The starting design was a 125-residue nanobody (VHH), modelled against a STAS-like domain-containing protein from Alphaproteobacteria.

Target sequence: MDIPIGSAVSDTEINIARDFSRYPSGRVVLDGPNSGERFRDQFLIPALNSSERIVIVLDGVRGYPSSFTEEAFGGLVRAGFDKEDLLRRIRISFASEAYCGYKDDILDAIKQASPP

Starting nanobody: QVQLVESGGGSVQAGGSLRLSCAASGSIGRLKRIGWFRQAPGKEREGVAALIVGLGITYYADSVKGRFTVSLDNAKNTVYLQMNSLKPEDTALYYCAAARRVGGRFLLEGSYDYWGQGTQVTVSA

Backbone model:
């Protein structure tokens, strides 16, 4: 199997709007079906445990509430993932500059979370 | 400090079913990820299935997807591997493995810290 330039055979893409919800909201599953906890548990963890790198596509969602972002991504650190591994393995992708702030929020959520 | 004991192996004809059990004992409260591996004669040990305790997350090797199901009985601290539509190629020594962390590749041996002794599954044509 050939490895294309700029991607690896083991890469997994998660398009939040396509694969999860166009309306992410809430921190935990009790807040609703589009919560950060659900995204972490059903999308992020499986992808991280089956692929060397994951690409998170932000386009198609109107916005990412901070509680969603912190639980989804900061929650990975609390679940025992290493911060430096996460920062190396997760790539945030978007076409519109409107998402730059959300990328920063995601990276900050990982950096600021405390290990368990 | 963690002990894993597999059981339920045996001989079946192709097309048959078996259910393997992995009973965990000792300091098991922190086990987060459980995997099933197998080693056929003359081959390297390979990952078959895995689950994350408490999260409903499961993962399968392509060769067994749709035929094997991993599940957990929390009350008995036992993980099961239901094996259906068995093929001669499934003949192997099956091992249970466990890790204390959620993170780690599901089917990679190095991602697991505790191992059982294995149970033999033999599938005849």
């Amino acid at each position: 199997m050939d490895i294309p330039i700029g991607s690896a055979v083991s890469d997994t893409e998660i398009n939040i709007a396509r694969d999860f919800s166009r309306y992410p909201s809430g921190r935990v599953v009790l807040d609703g079906p589009n919560s950060g906890e659900r995204f972490r548990d059903q999308f992020l963890i499986p992808a991280l445990n089956s692929s060397e790198r994951i690409v998170i596509v932000l386009d198609g969602v109107r916005g990412y509430p901070s509680s969603f972002t912190e639980e989804a991504f900061g929650g990975l650190v609390r679940a025992g993932f290493d911060k430096e591994d996460l920062l190396r393995r997760i790539r945030i992708s978007f076409a519109s500059e409107a998402y730059c702030g959300y990328k920063d929020d995601i990276l900050d959520a990982i950096k600021q979370a405390s290990p368990p | 400090q963690v002990q894993l004991v597999e059981s339920g192996g045996g001989s079946v004809q192709a097309g048959g079913s078996l259910r393997l059990s992995c009973a965990a004992s000792g300091s098991i409260g922190r086990l987060k990820r459980i995997g099933w591996f197998r080693q056929a004669p003359g081959k390297e040990r390979e990952g078959v299935a895995a689950l994350i305790v408490g999260l409903g997350i499961t993962y399968y090797a392509d060769s067994v997807k749709g035929r094997f199901t991993v599940s957990l009985d929390n009350a008995k601290n036992t993980v099961y591997l239901q094996m259906n539509s068995l093929k001669p190629e499934d003949t192997a020594l099956y091992y249970c493995a466990a890790a204390r962390r959620v993170g780690g590749r599901f089917l990679l041996e190095g991602s697991y810290d505790y191992w059982g002794q294995g149970t033999q599954v033999t599938v005849s044509a």

Residues are numbered sequentially along each chain, not by an antibody scheme. The nanobody sat along one target helix. In CDR2, Leu55 rested on the target's Asp41, Ile57 on its Ile45 and Pro46, and Tyr59 on its Ser50. CDR3 gathered around the target's Asn49, hydrogen bonding to it through the backbones of Val102, Gly104 and Phe106. All structures and outcomes here were computed: a prediction judged each candidate, and nothing was measured in an assay.

Gly54→Val + Phe106→Ile was computed to be unfavorable against the starting design. Gly54 in CDR2 had made no lasting contact, while Phe106 in CDR3 had lain against the target's Asn49. The candidate could not be placed reliably, so contacts offered no explanation, and the start remained the running best.

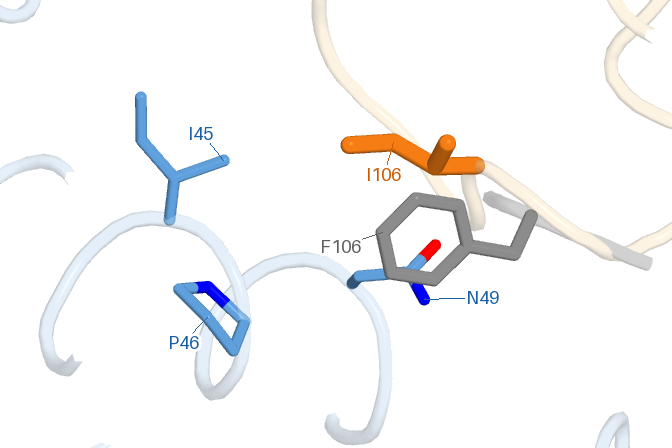
Phe106→Ile near the target's Ile45, Pro46 and Asn49, with the old side chain gray, the new one orange and target residues blue. Throughout, dashed lines are the polar contacts of just the one model drawn; the text follows the consensus of the predictions, so the two can differ.

Val102→Ile + Phe106→Ile was also computed to be unfavorable. Both CDR3 positions had bonded to the target's Asn49, and Val102 had also leaned on its Ile45. The placement was again uncertain, and neither substitution could be blamed alone.

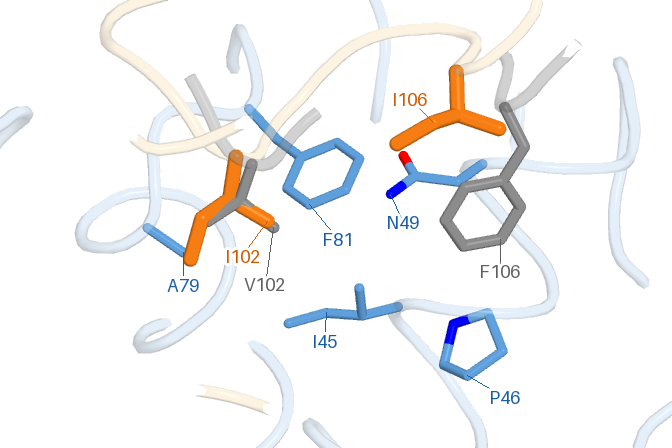
Val102→Ile + Phe106→Ile with the target's Ile45, Pro46, Asn49, Ala79 and Phe81.

Ile57→His + Gly103→Arg + Phe106→Ile was computed to be favorable and became the running best. The pose shifted. Gly103 had only grazed the target, whereas Arg103 lay against its Asp82 and Asp85 and formed a salt bridge with Asp82, a plausible match of opposite charges. His57 only brushed the helix that Ile57 had rested on, and Ile106 kept the backbone bond to the target's Asn49. The binder's Val102 and Gly104 let go of that asparagine while its Arg33 and Tyr59 engaged it. The gain belonged to the set as a whole.

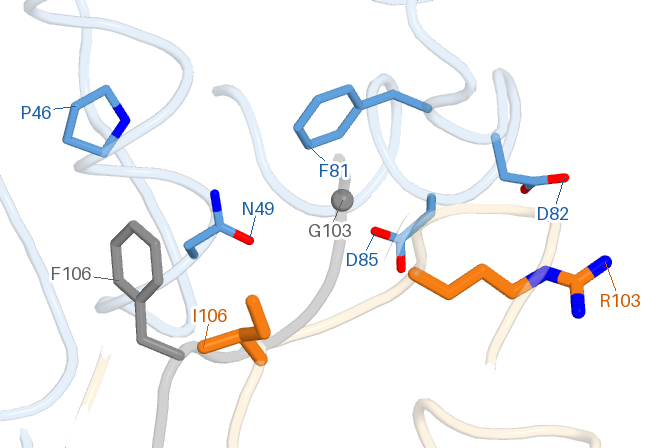
Phe106→Ile and Gly103→Arg with the target's Pro46, Asn49, Phe81, Asp82 and Asp85.

For Arg33→Met + Leu55→Phe + Arg100→Lys, the computed outcome was strongly unfavorable. Met33 in CDR1 lost the arginine's hydrogen bond to the target's Asn49, and Lys100 lost a faint contact with its Gly80. Phe55 spread from the target's Ile45 onto Arg40 and Ala79, but the binder's Ile106 lost its backbone bond to Asn49. The added nonpolar contact apparently did not make up for the looser hold on that asparagine.

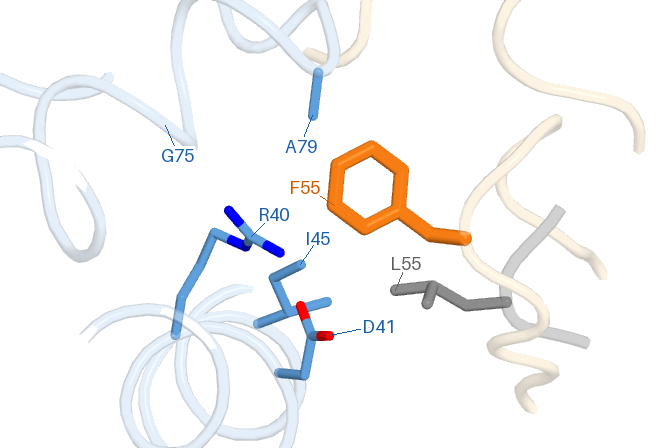
Leu55→Phe among the target's Arg40, Asp41, Ile45 and Ala79.

Ile52→Leu, in CDR2, was computed to be favorable and was carried forward. Isoleucine had pressed against the target's Asn49. Leucine touched Ile45 and Asn49 only lightly, and the binder's Tyr59 gained a hydrogen bond to Asn49. Moving the side-chain branch away from the backbone may have given the asparagine more room.

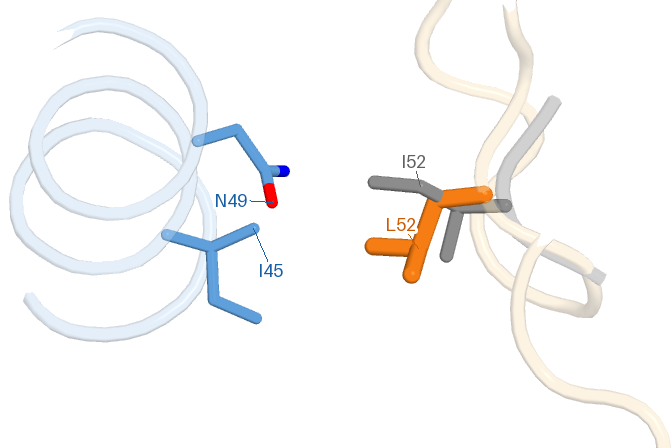
Ile52→Leu beside the target's Ile45 and Asn49.

Lys32→Arg, in CDR1, was computed to be neutral and was not kept. Lysine had skimmed the target's Ala79, Gly80 and Pro116, and arginine settled against Pro116. Closer contact with this C-terminal proline brought no evident benefit.

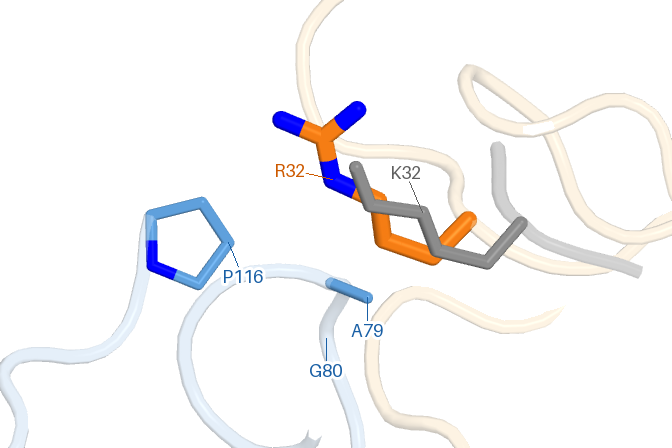
Lys32→Arg near the target's Ala79, Gly80 and Pro116.

Gly54→Val, on its own, was computed to be favorable and gave a new running best. Where glycine had made no steady contact, valine met the target's Ala79 and Pro116, a nonpolar surface suited to a small hydrophobic side chain. The binder's Leu52 reached the target's Phe81, Leu55 reached Ala79, and Lys32 reached Pro116. This apparently outweighed the loss of the hydrogen bonds from the binder's Arg33 and Tyr59 to Asn49. The same valine had been part of an unfavorable pair earlier, so its partner or the background probably mattered.

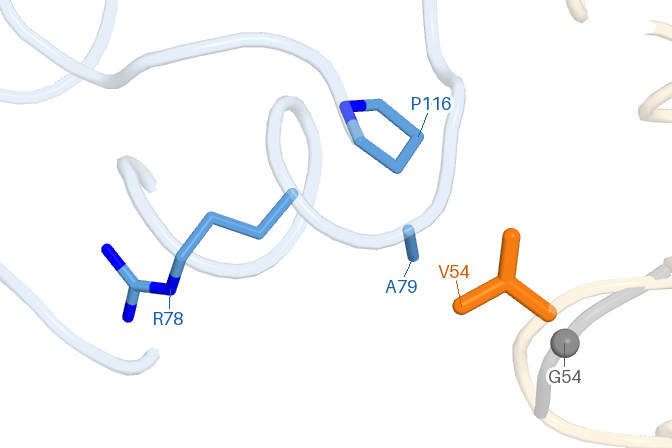
Gly54→Val with the target's Arg78, Ala79 and Pro116, the old binder laid onto the new pose.

Lys32→Gly made no appreciable computed difference, and lysine stayed. Its contacts with the target's Gly80 and Pro116 disappeared, as did a salt bridge between the binder's Arg101 and the target's Asp82. Neither seemed essential.

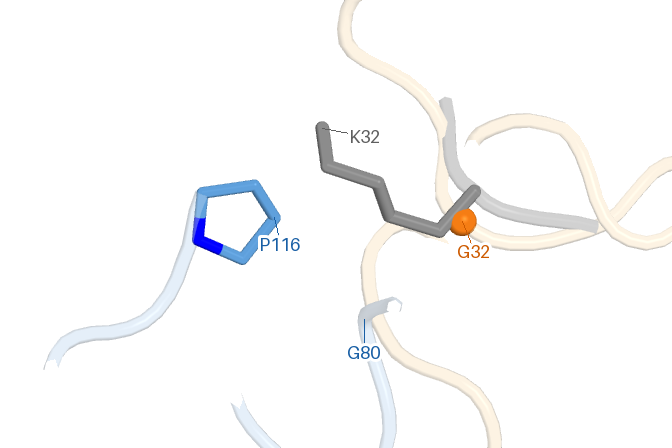
Lys32→Gly beside the target's Gly80 and Pro116.

Arg101→Glu + Gly104→Thr was computed to be highly unfavorable. In CDR3, Arg101 had paired with the target's Asp82, and the Gly104 backbone had bonded to its Asp85 and Arg89. No dependable placement emerged. Glutamate might be repelled by the aspartate, and threonine might disturb a backbone shape that glycine allows, but the two effects were not separated.

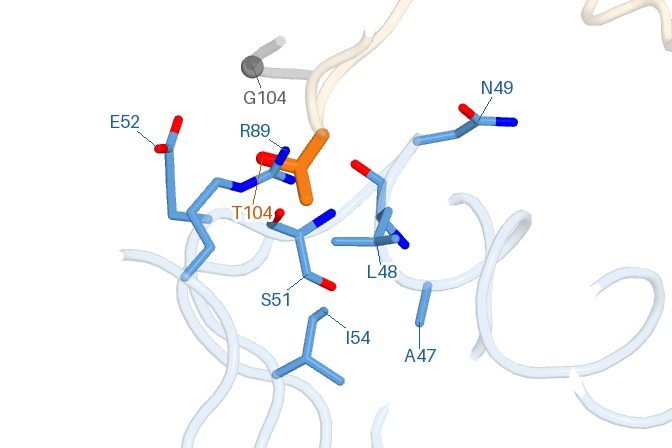
Gly104→Thr near the target's Leu48, Asn49, Glu52 and Arg89, the variant laid onto the earlier design's pose.

The CDR3 pair Val102→Ile + Leu107→Phe was computed to be favorable, and both joined the running best. Like valine, Ile102 lay against the target's Gly80 and Phe81 and bonded backbone to backbone with Gly80 and Asp82. Position 107 had no steady target contact before or after. The binder's Tyr59 drew back from the target's Asn49, and its Arg105 from Glu52. Isoleucine may have filled its site better, or phenylalanine may have supported the loop, but the contacts did not explain the gain.

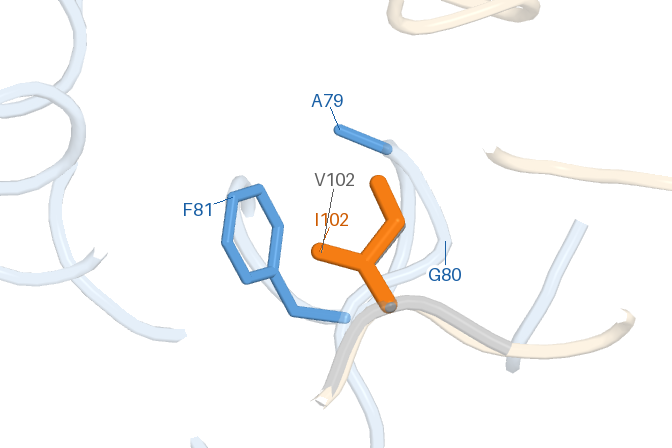
Val102→Ile against the target's Ala79, Gly80 and Phe81.

Leu52→Thr + Arg101→Gln + Gly104→Phe came out strongly unfavorable in the computation, and the nanobody took a different pose. Position 52 left the target's Ile45 and Phe81 to hydrogen bond with its Glu13, and Gln101 lost the contact with Asp82. Phe104 lay against the target's Ile92, Phe94 and Lys103, with backbone bonds to Ser93 and Phe94. These new contacts seemed a poor exchange for the earlier site.

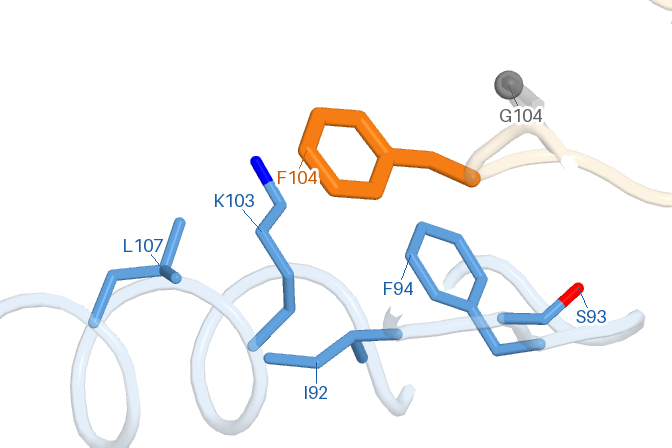
Gly104→Phe with the target's Ile92, Ser93, Phe94 and Lys103, the old binder laid onto the new pose.

Lys32→Trp + Leu55→Ser + Tyr59→Gln was computed to be very unfavorable. Trp32 lost the lysine's contacts with the target's Gly80 and Pro116. Leu55 had covered the target's Arg40 and Ala79, but serine scarcely reached Ala79. Gln59 formed a hydrogen bond to the target's Asn49, which tyrosine had only brushed. Since position 32 had tolerated other changes, the missing leucine was a reasonable suspect, though it was not isolated.

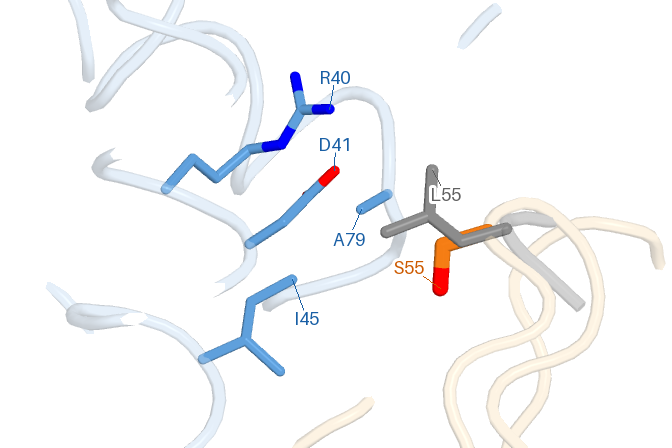
Leu55→Ser among the target's Arg40, Asp41, Ile45 and Ala79.

With Val54→Pro, the computed effect was unfavorable. Proline kept the contact with the target's Ala79 but lost Pro116, while the binder's Tyr59 regained its hydrogen bond to Asn49. Valine had now outperformed both glycine and proline, perhaps because it alone spanned Ala79 and Pro116. Proline may also have constrained CDR2.

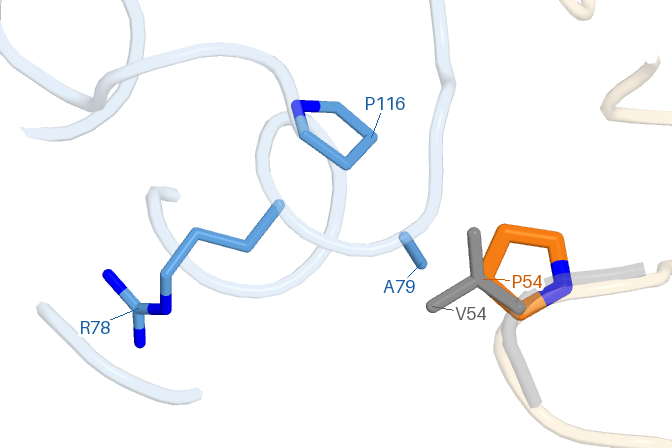
Val54→Pro beside the target's Arg78, Ala79 and Pro116.

Leu55→Glu + Ile102→Tyr was computed to be unfavorable by a wide margin. Glu55 left the target's Arg40 and Ala79 for Ile45, bringing its negative charge close to Asp41. Tyr102 added contact with the target's Ala79 and kept the backbone bond to Gly80, but lost the one to Asp82. The binder's Leu52 also came off the target's Phe81. Charge repulsion and crowding were both plausible causes.

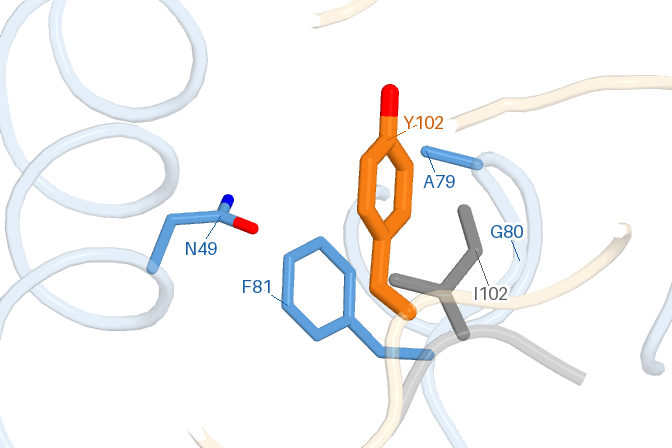
Ile102→Tyr with the target's Asn49, Ala79, Gly80 and Phe81.

A large unfavorable change was computed for Leu55→Lys + Gly104→Arg + Ile106→Tyr. The replaced residues had engaged three parts of the target: Arg40 and Ala79, Asp85 and Arg89, and Asn49, respectively. The candidate's position was too uncertain to interpret, although the new positive charges could have been unwelcome near the target's arginines.

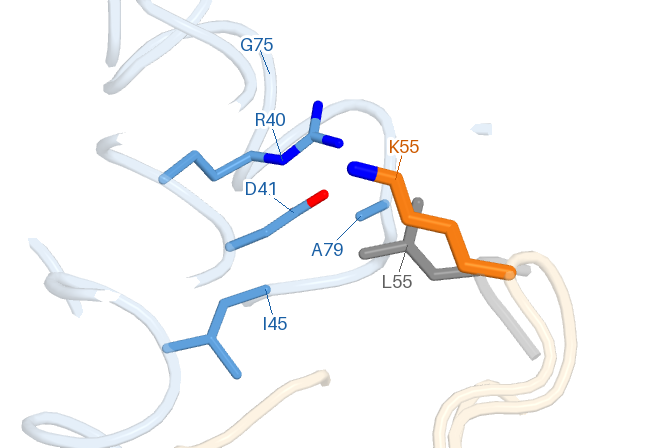
Leu55→Lys near the target's Arg40, Asp41, Ile45 and Ala79, the variant laid onto the earlier design's pose.

Ile106→Leu was computed to be about neutral, so isoleucine was retained. Both residues lay against the target's Asn49 and bonded to it backbone to backbone. That bond does not involve the side chain, which may explain why the isomers were interchangeable.

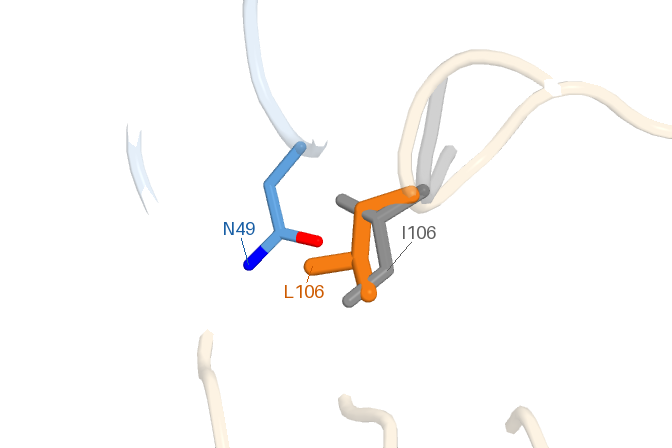
Ile106→Leu beside the target's Asn49.

Ile102→Tyr alone was computed to be strongly unfavorable. Tyrosine kept the backbone bonds to the target's Gly80 and Asp82 and added contact with Ala79, but the pose shifted. The binder's Leu52 lost the target's Phe81 and Lys32 lost Gly80 and Pro116, while its Arg33, Leu55 and Tyr59 gained contacts on the Ile45–Asn49 helix. The ring was probably too bulky for a site that accommodated valine and isoleucine. It could also have accounted for the earlier loss without any help from Glu55.

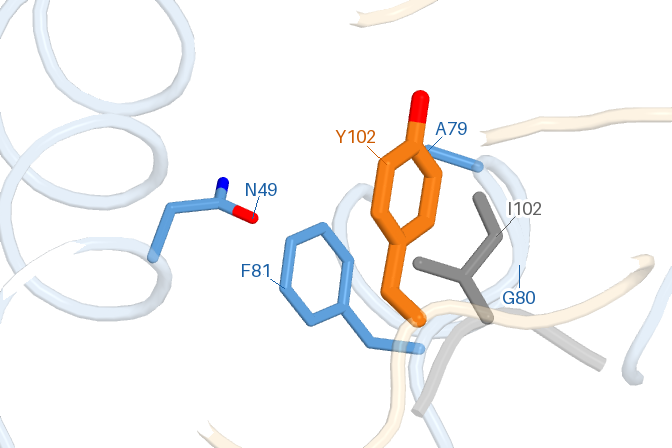
Ile102→Tyr with the target's Asn49, Ala79, Gly80 and Phe81.

The overall best design carried Ile52→Leu + Gly54→Val + Ile57→His + Val102→Ile + Gly103→Arg + Phe106→Ile + Leu107→Phe. It was computed to be far more favorable than the start, with a confidently predicted interface.

Final nanobody: QVQLVESGGGSVQAGGSLRLSCAASGSIGRLKRIGWFRQAPGKEREGVAALLVVLGHTYYADSVKGRFTVSLDNAKNTVYLQMNSLKPEDTALYYCAAARRIRGRIFLEGSYDYWGQGTQVTVSA

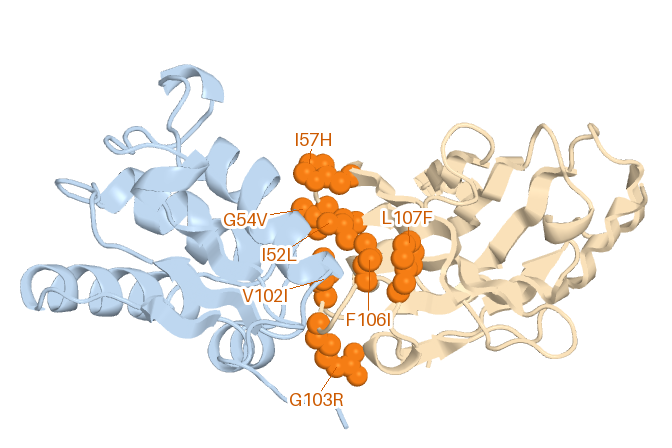
The whole final complex, with the target pale blue, the binder pale orange and the side chains that differ from the start as orange spheres.

The predictions favored a binder that reached beyond the target's Asn49 helix to its Ala79–Asp82 segment. In CDR2 they favored aliphatic side chains: Leu52 against the target's Ile45 and Phe81, Val54 across Ala79 and Pro116, and Leu55 over Arg40 and Ala79. The leucine at 52 and the valine at 54 had the clearest support, each having helped as a single substitution.

In CDR3 they favored a medium-sized branched residue at 102, bonded by its backbone to the target's Gly80 and Asp82, and isoleucine or leucine at 106, bonded likewise to Asn49. The best design also held Arg101 and Arg103 beside the target's Asp82 and Asp85, and Gly104 bonded to Asp85 and Arg89, although these positions were changed only in combinations. The binder's position 32 tolerated lysine, arginine or glycine.

The clearest things to avoid were tyrosine at 102 and proline at 54. Every candidate that replaced Leu55, Arg101 or Gly104 was also computed to be strongly unfavorable, always alongside other substitutions. Extra hydrogen bonds to the target's Asn49 did not rescue candidates that loosened their hold around its Ala79, Phe81 and Pro116.